# Side-chain swaps in a nanobody against an N-acetyltransferase

One residue short of the end of the target chain sits an arginine, a long, positively charged side chain with a lysine beside it. The target is an N-acetyltransferase from Alphaproteobacteria, and the sequence may represent a single domain.

Target sequence: MPDAERPKKAAPSASETVGREDWPSKGRYRIVVDGVEAEMTYSRAGKELIIIDHTDVPAALRGRKVGERLARQAVEDARREGVAIIPLCPFAKAQIERHPEWQDVLRK

Starting nanobody: QVQLQESGGGLVQAGGSLRLSCAASGRTVIILLMGWFRQAPGKEREFVAAVEMGGGRRYNADSVKGRFTISRDNAKNTVSLQMNSLKPEDTAVYYCAAIVIHLRTGQSKMYWGQGTQVTVSS

Folding the sequences together gives this model.
Amino acid sequence: MPDAERPKKAAPSASETVGREDWPSKGRYRIVVDGVEAEMTYSRAGKELIIIDHTDVPAALRGRKVGERLARQAVEDARREGVAIIPLCPFAKAQIERHPEWQDVLRK
Amino acid sequence: QVQLQESGGGLVQAGGSLRLSCAASGRTVIILLMGWFRQAPGKEREFVAAVEMGGGRRYNADSVKGRFTISRDNAKNTVSLQMNSLKPEDTAVYYCAAIVIHLRTGQSKMYWGQGTQVTVSS
């Protein structure tokens, strides 16, 4: 009898919500999953543009869509705020290119 | 390797003007965006102004709109910041910054200058 045929999904904790720290000239998105922190940082160029300059998703979090969640939050916030994104970071660039519905926020 | 060289800082009375310049040097790169950030003692660095080198679109912090004008010279990979109606709160070290694509690798990277001091006395 296969007793382990369906592993239970881990429920998201409150710490698995993407947080944002935003200052007049820079900011970052942050999430903690299983005690491990991932982040995506940006510089602000006024109120019209952010430049995503770094993404750090530790190997322990690979395959958990953590980087996609960080990028999604950045895109959603950019739309709400009327801000364009330059994805300098190759990871963020790839995430946004993979999602046609996110292309409206790109500074081309 | 890209290097950014700022010039034009100094001491000026409130209400006066200064013009900053920044020249980028490097081979086999395309420069997408150049501009300035500034940092006053005890404060975080803040954005001032930037210009897209290709299309010329300009970005300005609200605190400098109408007073500072950024311009570009693509032939020299240079940007200039004309700073008018200067105020004591504009006192800071001004850092040139550039976003660059390296042609051989396709990688994008941000470079910073060493900074130039602007001091506005009342």

Structures and outcomes were computed, not measured, so each effect on binding reflects how a prediction judged the interface. Numbering runs sequentially along each chain and follows no antibody scheme. The starting nanobody, which could not be placed reliably on the target, served as the current lead until a trial improved on it.

## Trial 1: E52Q

Binder E52, in CDR2, had no dependable contacts. Glutamine kept roughly its shape but removed the negative charge. The swap was predicted to be harmful and was dropped. The pose remained uncertain, so no particular interaction accounted for the loss.

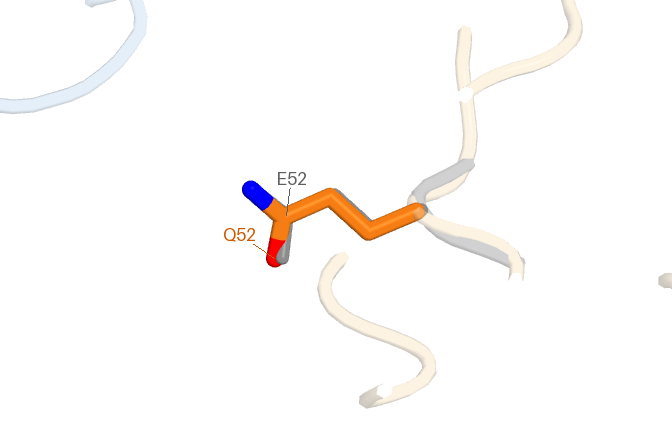
E52Q, with the old binder laid onto the new pose and no target residue near enough to draw; close-ups show old side chains in gray, new ones in orange and target residues in blue. Throughout, dashed lines are the polar contacts of just the one model drawn; the text goes by what most predictions agree on, which may be fewer bonds.

## Trial 2: S108I

In CDR3, binder S108 had no established partner, and its small, polar side chain was replaced with a branched hydrocarbon. Predicted affinity was about unchanged. I108 rested against target K93, a helix residue whose long carbon stem can accommodate a nonpolar neighbor. That contact apparently added too little to matter, and serine stayed.

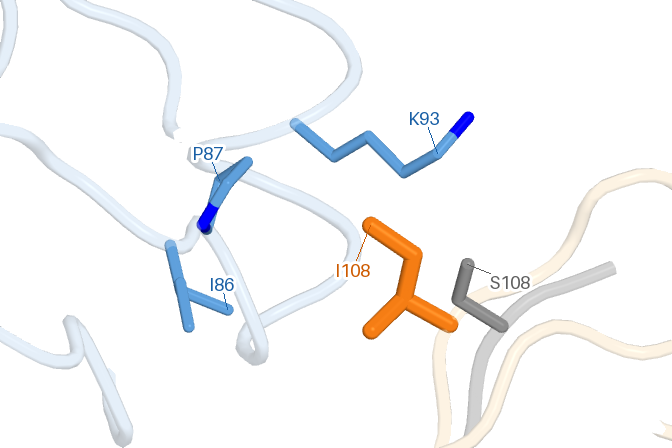
S108I near target I86, P87 and K93, with the old binder laid onto the new pose.

## Trial 3: E52A

Binder E52, still without a known contact, was cut back to alanine. The result was a predicted loss, and no clear binding position emerged. Together with E52Q, this suggested that merely removing the acid did the starting design no good.

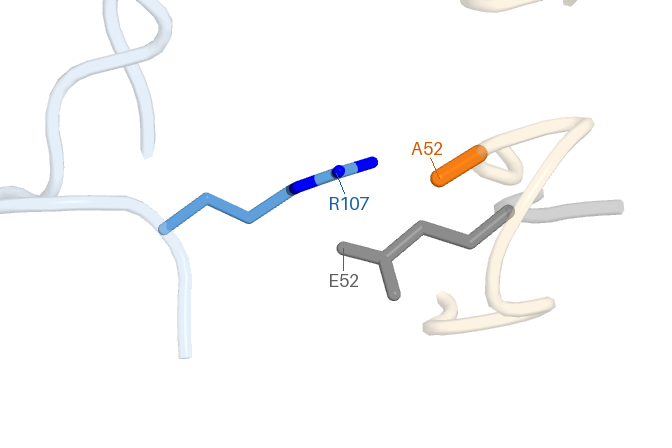
E52A with target R107.

## Trial 4: L33Y/M110Y

Tyrosines replaced binder L33 in CDR1 and M110 in CDR3, neither of which had a defined contact. The pair was expected to hurt and was discarded. Both swaps added ring bulk and a hydroxyl, but the model settled on no partner for either, and their effects could not be separated here.

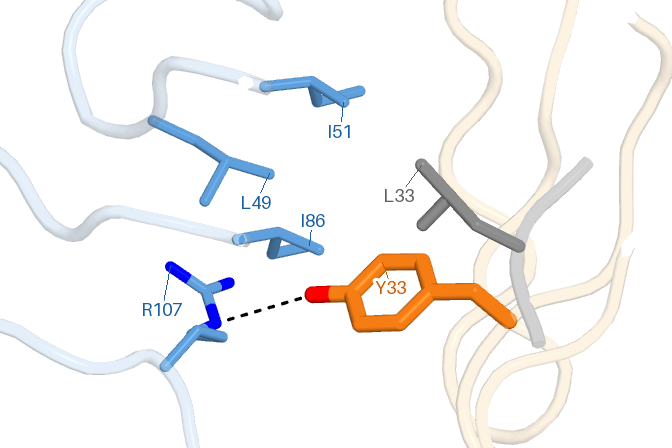
L33Y from the double swap, with target L49, I51, I86 and R107.

## Trial 5: R57H/Y59E

Binder R57 and Y59, both in CDR2, had no reliable partners. One swap removed a positive charge, and the other traded an aromatic ring for an acid. Predicted affinity decreased. The placement was still unresolved, leaving the cause unclear, and neither swap was kept.

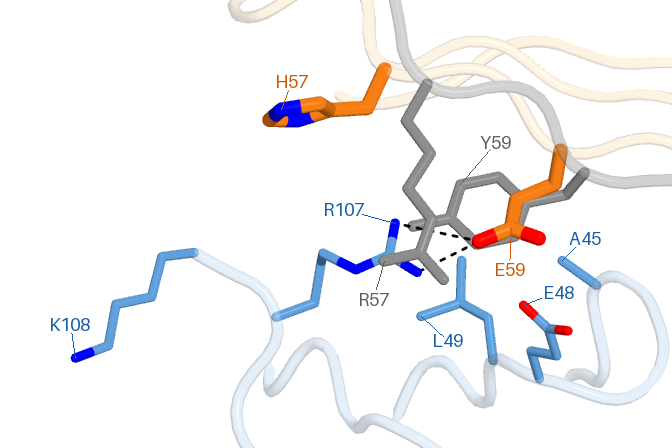
R57H/Y59E with target A45, E48, L49, R107 and K108.

## Trial 6: Y59R

Binder Y59, its contacts undefined, next became a flexible, positively charged arginine. This was predicted to be harmful. R59 found no trustworthy contact to explain the result, though both an acid and a base at this position had now appeared in weaker predictions.

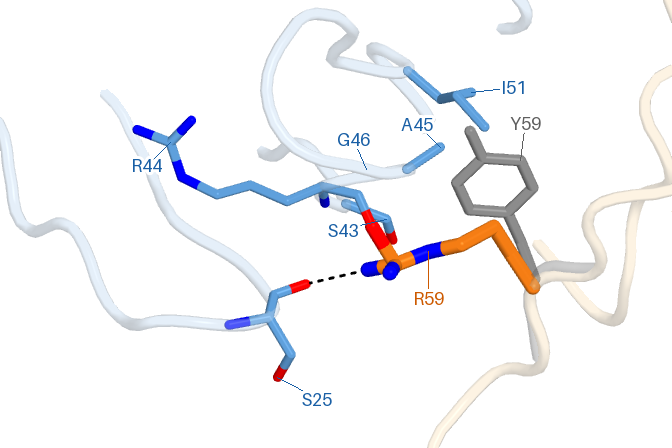
Y59R among target S25, R44, A45, G46 and I51, with the old binder laid onto the new pose.

## Trial 7: Y59F

Phenylalanine kept the ring of binder Y59, which still had no assigned partner, and removed only the hydroxyl. The swap gave a predicted loss. That hinted at a role for the hydroxyl, although the pose was too doubtful to show one.

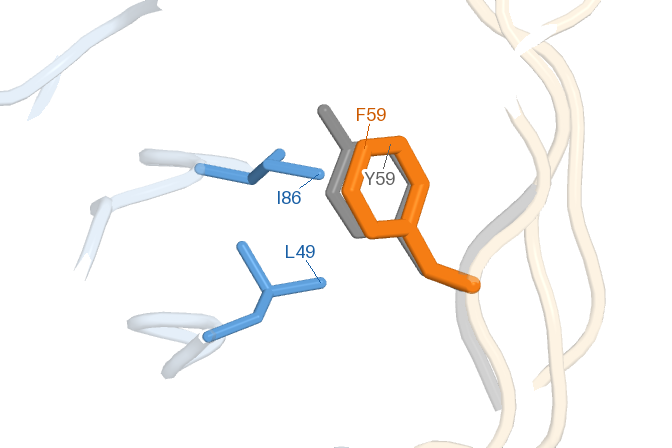
Y59F near target L49 and I86, with the old binder laid onto the new pose.

## Trial 8: Y59W

Tryptophan offered a larger ring system and a different hydrogen-bond donor at binder position 59, where tyrosine's contacts remained unknown. It was expected to hurt binding. W59 had no secure placement, but aromatic character alone did not seem enough to stand in for tyrosine.

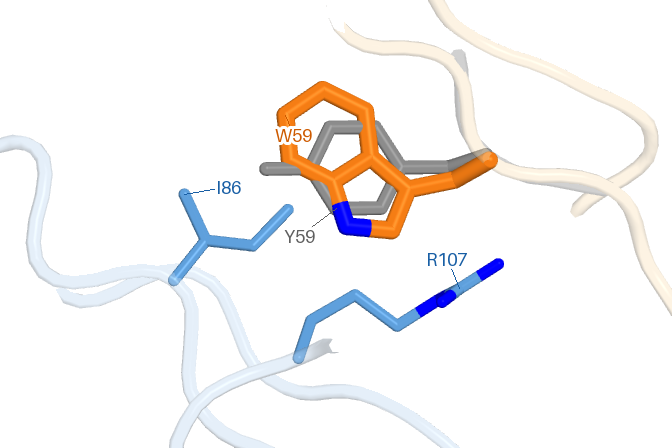
Y59W near target I86 and R107, with the old binder laid onto the new pose.

## Trial 9: L33Y

Binder L33, with no firm contact, was changed to tyrosine on its own. Predicted affinity fell, and the complex stayed ill-defined. L33Y was therefore unfavorable even without M110Y, whose individual effect remained unknown.

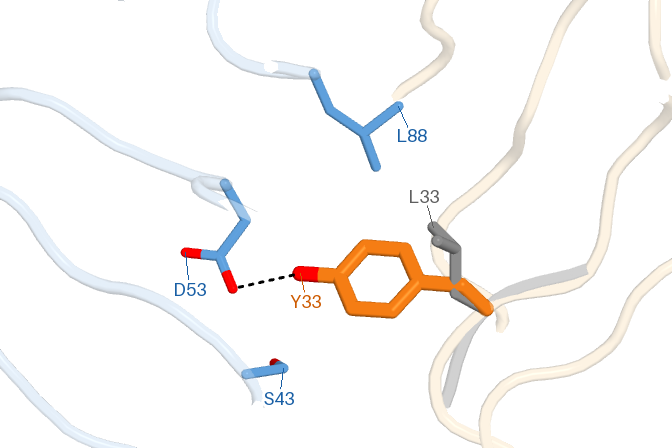
L33Y near target S43, D53 and L88, with the old binder laid onto the new pose.

## Trial 10: Y59L

Leucine replaced binder Y59, still unplaced on the target, keeping some hydrophobic bulk without the ring or hydroxyl. The outcome was a predicted loss, and tyrosine was retained. No dependable contacts appeared to explain it.

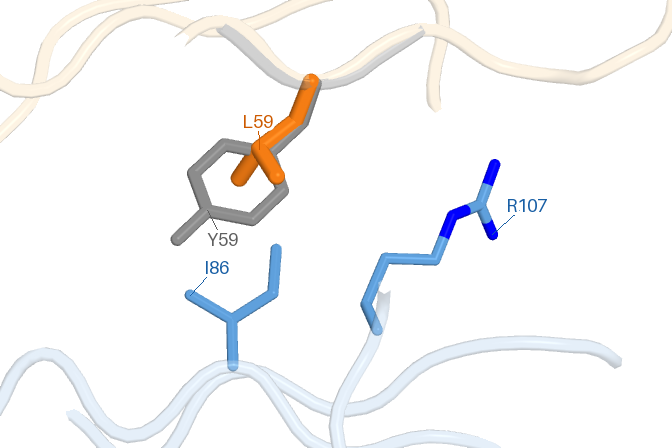
Y59L near target I86 and R107, with the old binder laid onto the new pose.

## Trial 11: L33H

Binder L33, which had no identified partner, became histidine, a polar ring smaller than tyrosine's. The swap was predicted to be harmless but brought no gain, so leucine stayed. The smaller ring may have been easier to accommodate, though the unsettled pose could not confirm this.

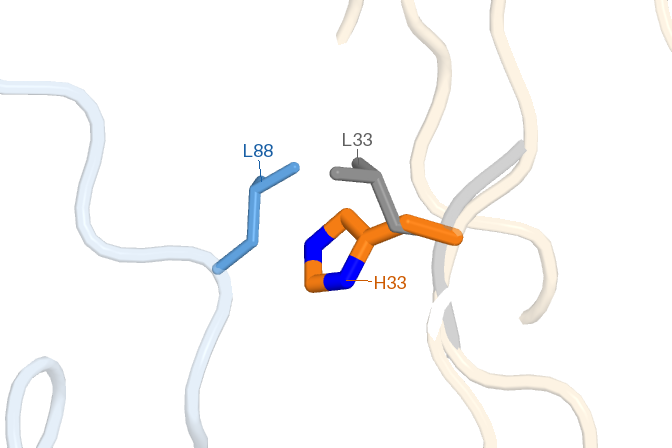
L33H near target L88, with the old binder laid onto the new pose.

## Trial 12: R57Y

Binder R57 in CDR2, with no dependable contact, was replaced by tyrosine. The swap was predicted to be helpful, and this design became the current lead.

The nanobody now had a defined pose, in which Y57 formed a hydrogen bond to target E48, a strand residue. A tyrosine hydroxyl suits an acidic partner, and the ring holds it more rigidly than arginine holds its charged tip. Shedding a positive charge may also have helped near target K47, R107 and K108. R57H had removed that charge too, but only alongside Y59E, so it offered no clean comparison.

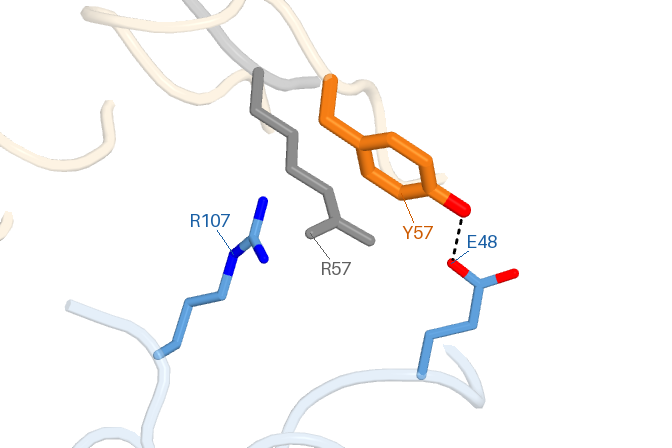
R57Y with target E48 and R107.

## Trial 13: S108L

In the current lead, binder S108 lay against target L88. It was swapped for leucine. Predicted affinity increased, and S108L was carried forward with R57Y.

L108 kept the contact with L88 and also reached target P87 and K93. A proline ring, a leucine and the stem of a lysine make a largely nonpolar surface, which leucine probably covered better than serine could. Isoleucine had been neutral here, perhaps because it branches closer to the backbone. However, it was tried before R57Y, so the difference could have come from the background as much as from shape.

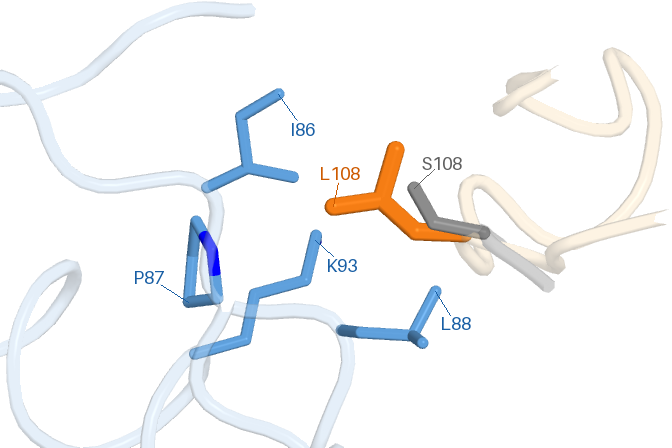
S108L with target I86, P87, L88 and K93.

## Trial 14: E52M/G55D

Binder E52 lay along target R107, the arginine near the chain's end, and formed a salt bridge with it. Binder G55, also in CDR2, had no consistent contact. Changing them to methionine and aspartate produced a large predicted gain, and both swaps entered the current lead.

M52 still rested against R107, while D55 took over the salt bridge. Elsewhere, binder L32 in CDR1 gained a contact with target I86. The pair plausibly divided the work, with a flexible nonpolar side chain against the arginine and an acid better placed for its charge. That would fit the earlier losses with E52Q and E52A, which removed the acid without supplying another. Neither new swap was tried alone, so the credit belonged to the pair.

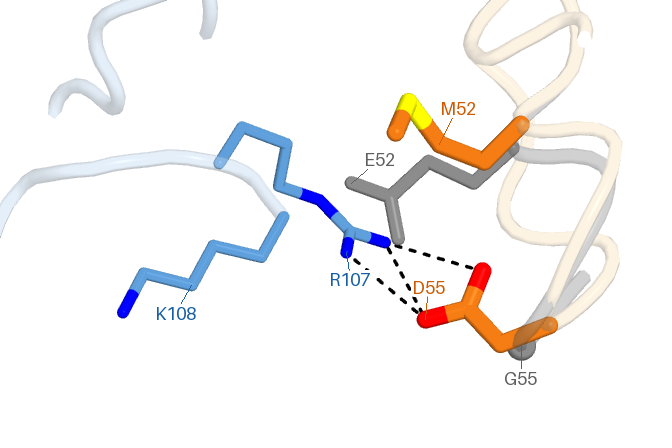
E52M/G55D with target R107 and K108.

## Trial 15: D55G/I99L

Binder D55 held the salt bridge to target R107, and binder I99 in CDR3 sat against the target strand residues I51 and I86. The first was returned to glycine and the second changed to leucine. Predicted affinity decreased sharply, and the current lead stood.

The model could no longer place the nanobody reliably. With M52 present, D55G left no acid at either position that had paired with R107. Leucine, though as nonpolar as isoleucine, may also have fitted the strands less well. Either swap, or both, could have caused the loss.

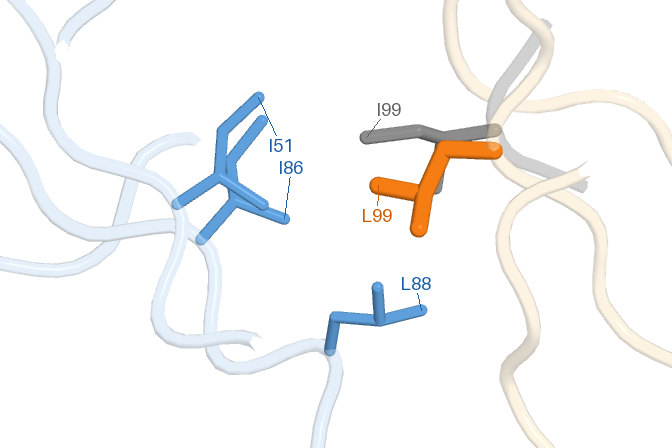
I99L from the double swap, with target I51, I86 and L88.

## Trial 16: Y59S

Binder Y59 now lay across target E48 and L49 and made a hydrogen bond to R107. Serine kept a hydroxyl but on a much shorter side chain. The swap was predicted to be strongly harmful and was not kept.

S59 instead formed a hydrogen bond to the backbone of target A45, and binder Y57 came to rest against R107. These contacts apparently could not replace the old ones. Tyrosine probably suited the position because its ring covered E48 and L49 while carrying a hydroxyl out to R107. None of the replacements tried had that same combination, although the earlier ones were judged without a defined pose.

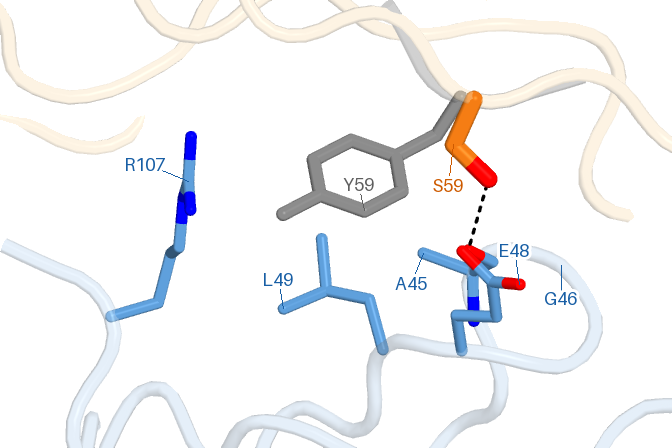
Y59S with target A45, G46, E48, L49 and R107.

## The resulting design: E52M/G55D/R57Y/S108L

The best design overall came from trial 14. It was predicted to bind far better than the start, and its interface was modelled with confidence.

Final nanobody: QVQLQESGGGLVQAGGSLRLSCAASGRTVIILLMGWFRQAPGKEREFVAAVMMGDGYRYNADSVKGRFTISRDNAKNTVSLQMNSLKPEDTAVYYCAAIVIHLRTGQLKMYWGQGTQVTVSS

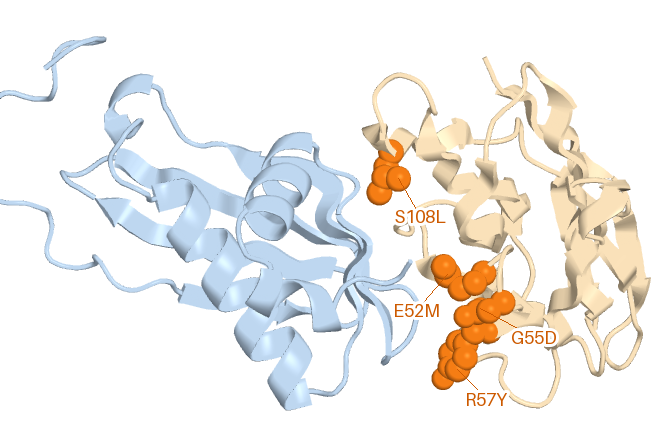
The whole final complex, with the target in pale blue, the binder in pale orange and side chains that differ from the start as orange spheres.

## What this target wants from a binder

The predictions favored surrounding target R107 with complementary side chains from CDR2: methionine at binder position 52 to lie against it, aspartate at 55 for its charge, and tyrosine at 59 for a hydrogen bond. Y59 also covered target E48 and L49, while a tyrosine at binder position 57 supplied a hydrogen bond to E48.

On the target's nonpolar surface, the favored design used aliphatic side chains. Binder L108 met target P87, L88 and K93, I99 met I51 and I86, L32 met I86 and K108, and M110 met L88. The backbone of binder G106 added a hydrogen bond to target K93.

The framework also took part, though these positions were never varied. Binder E44 and D62 formed salt bridges with target K26 and K47, respectively, and binder F47 lay against the target loop at A45 and G46.

The predictions argued against replacing binder Y59, placing tyrosine at 33, removing the acid at 52 without providing one nearby, and combining D55G with I99L. Overall, they favored acids facing the target's basic residues, tyrosines where both surface coverage and hydrogen bonding were on offer, and well-fitted nonpolar side chains across target I51 and I86 to L88.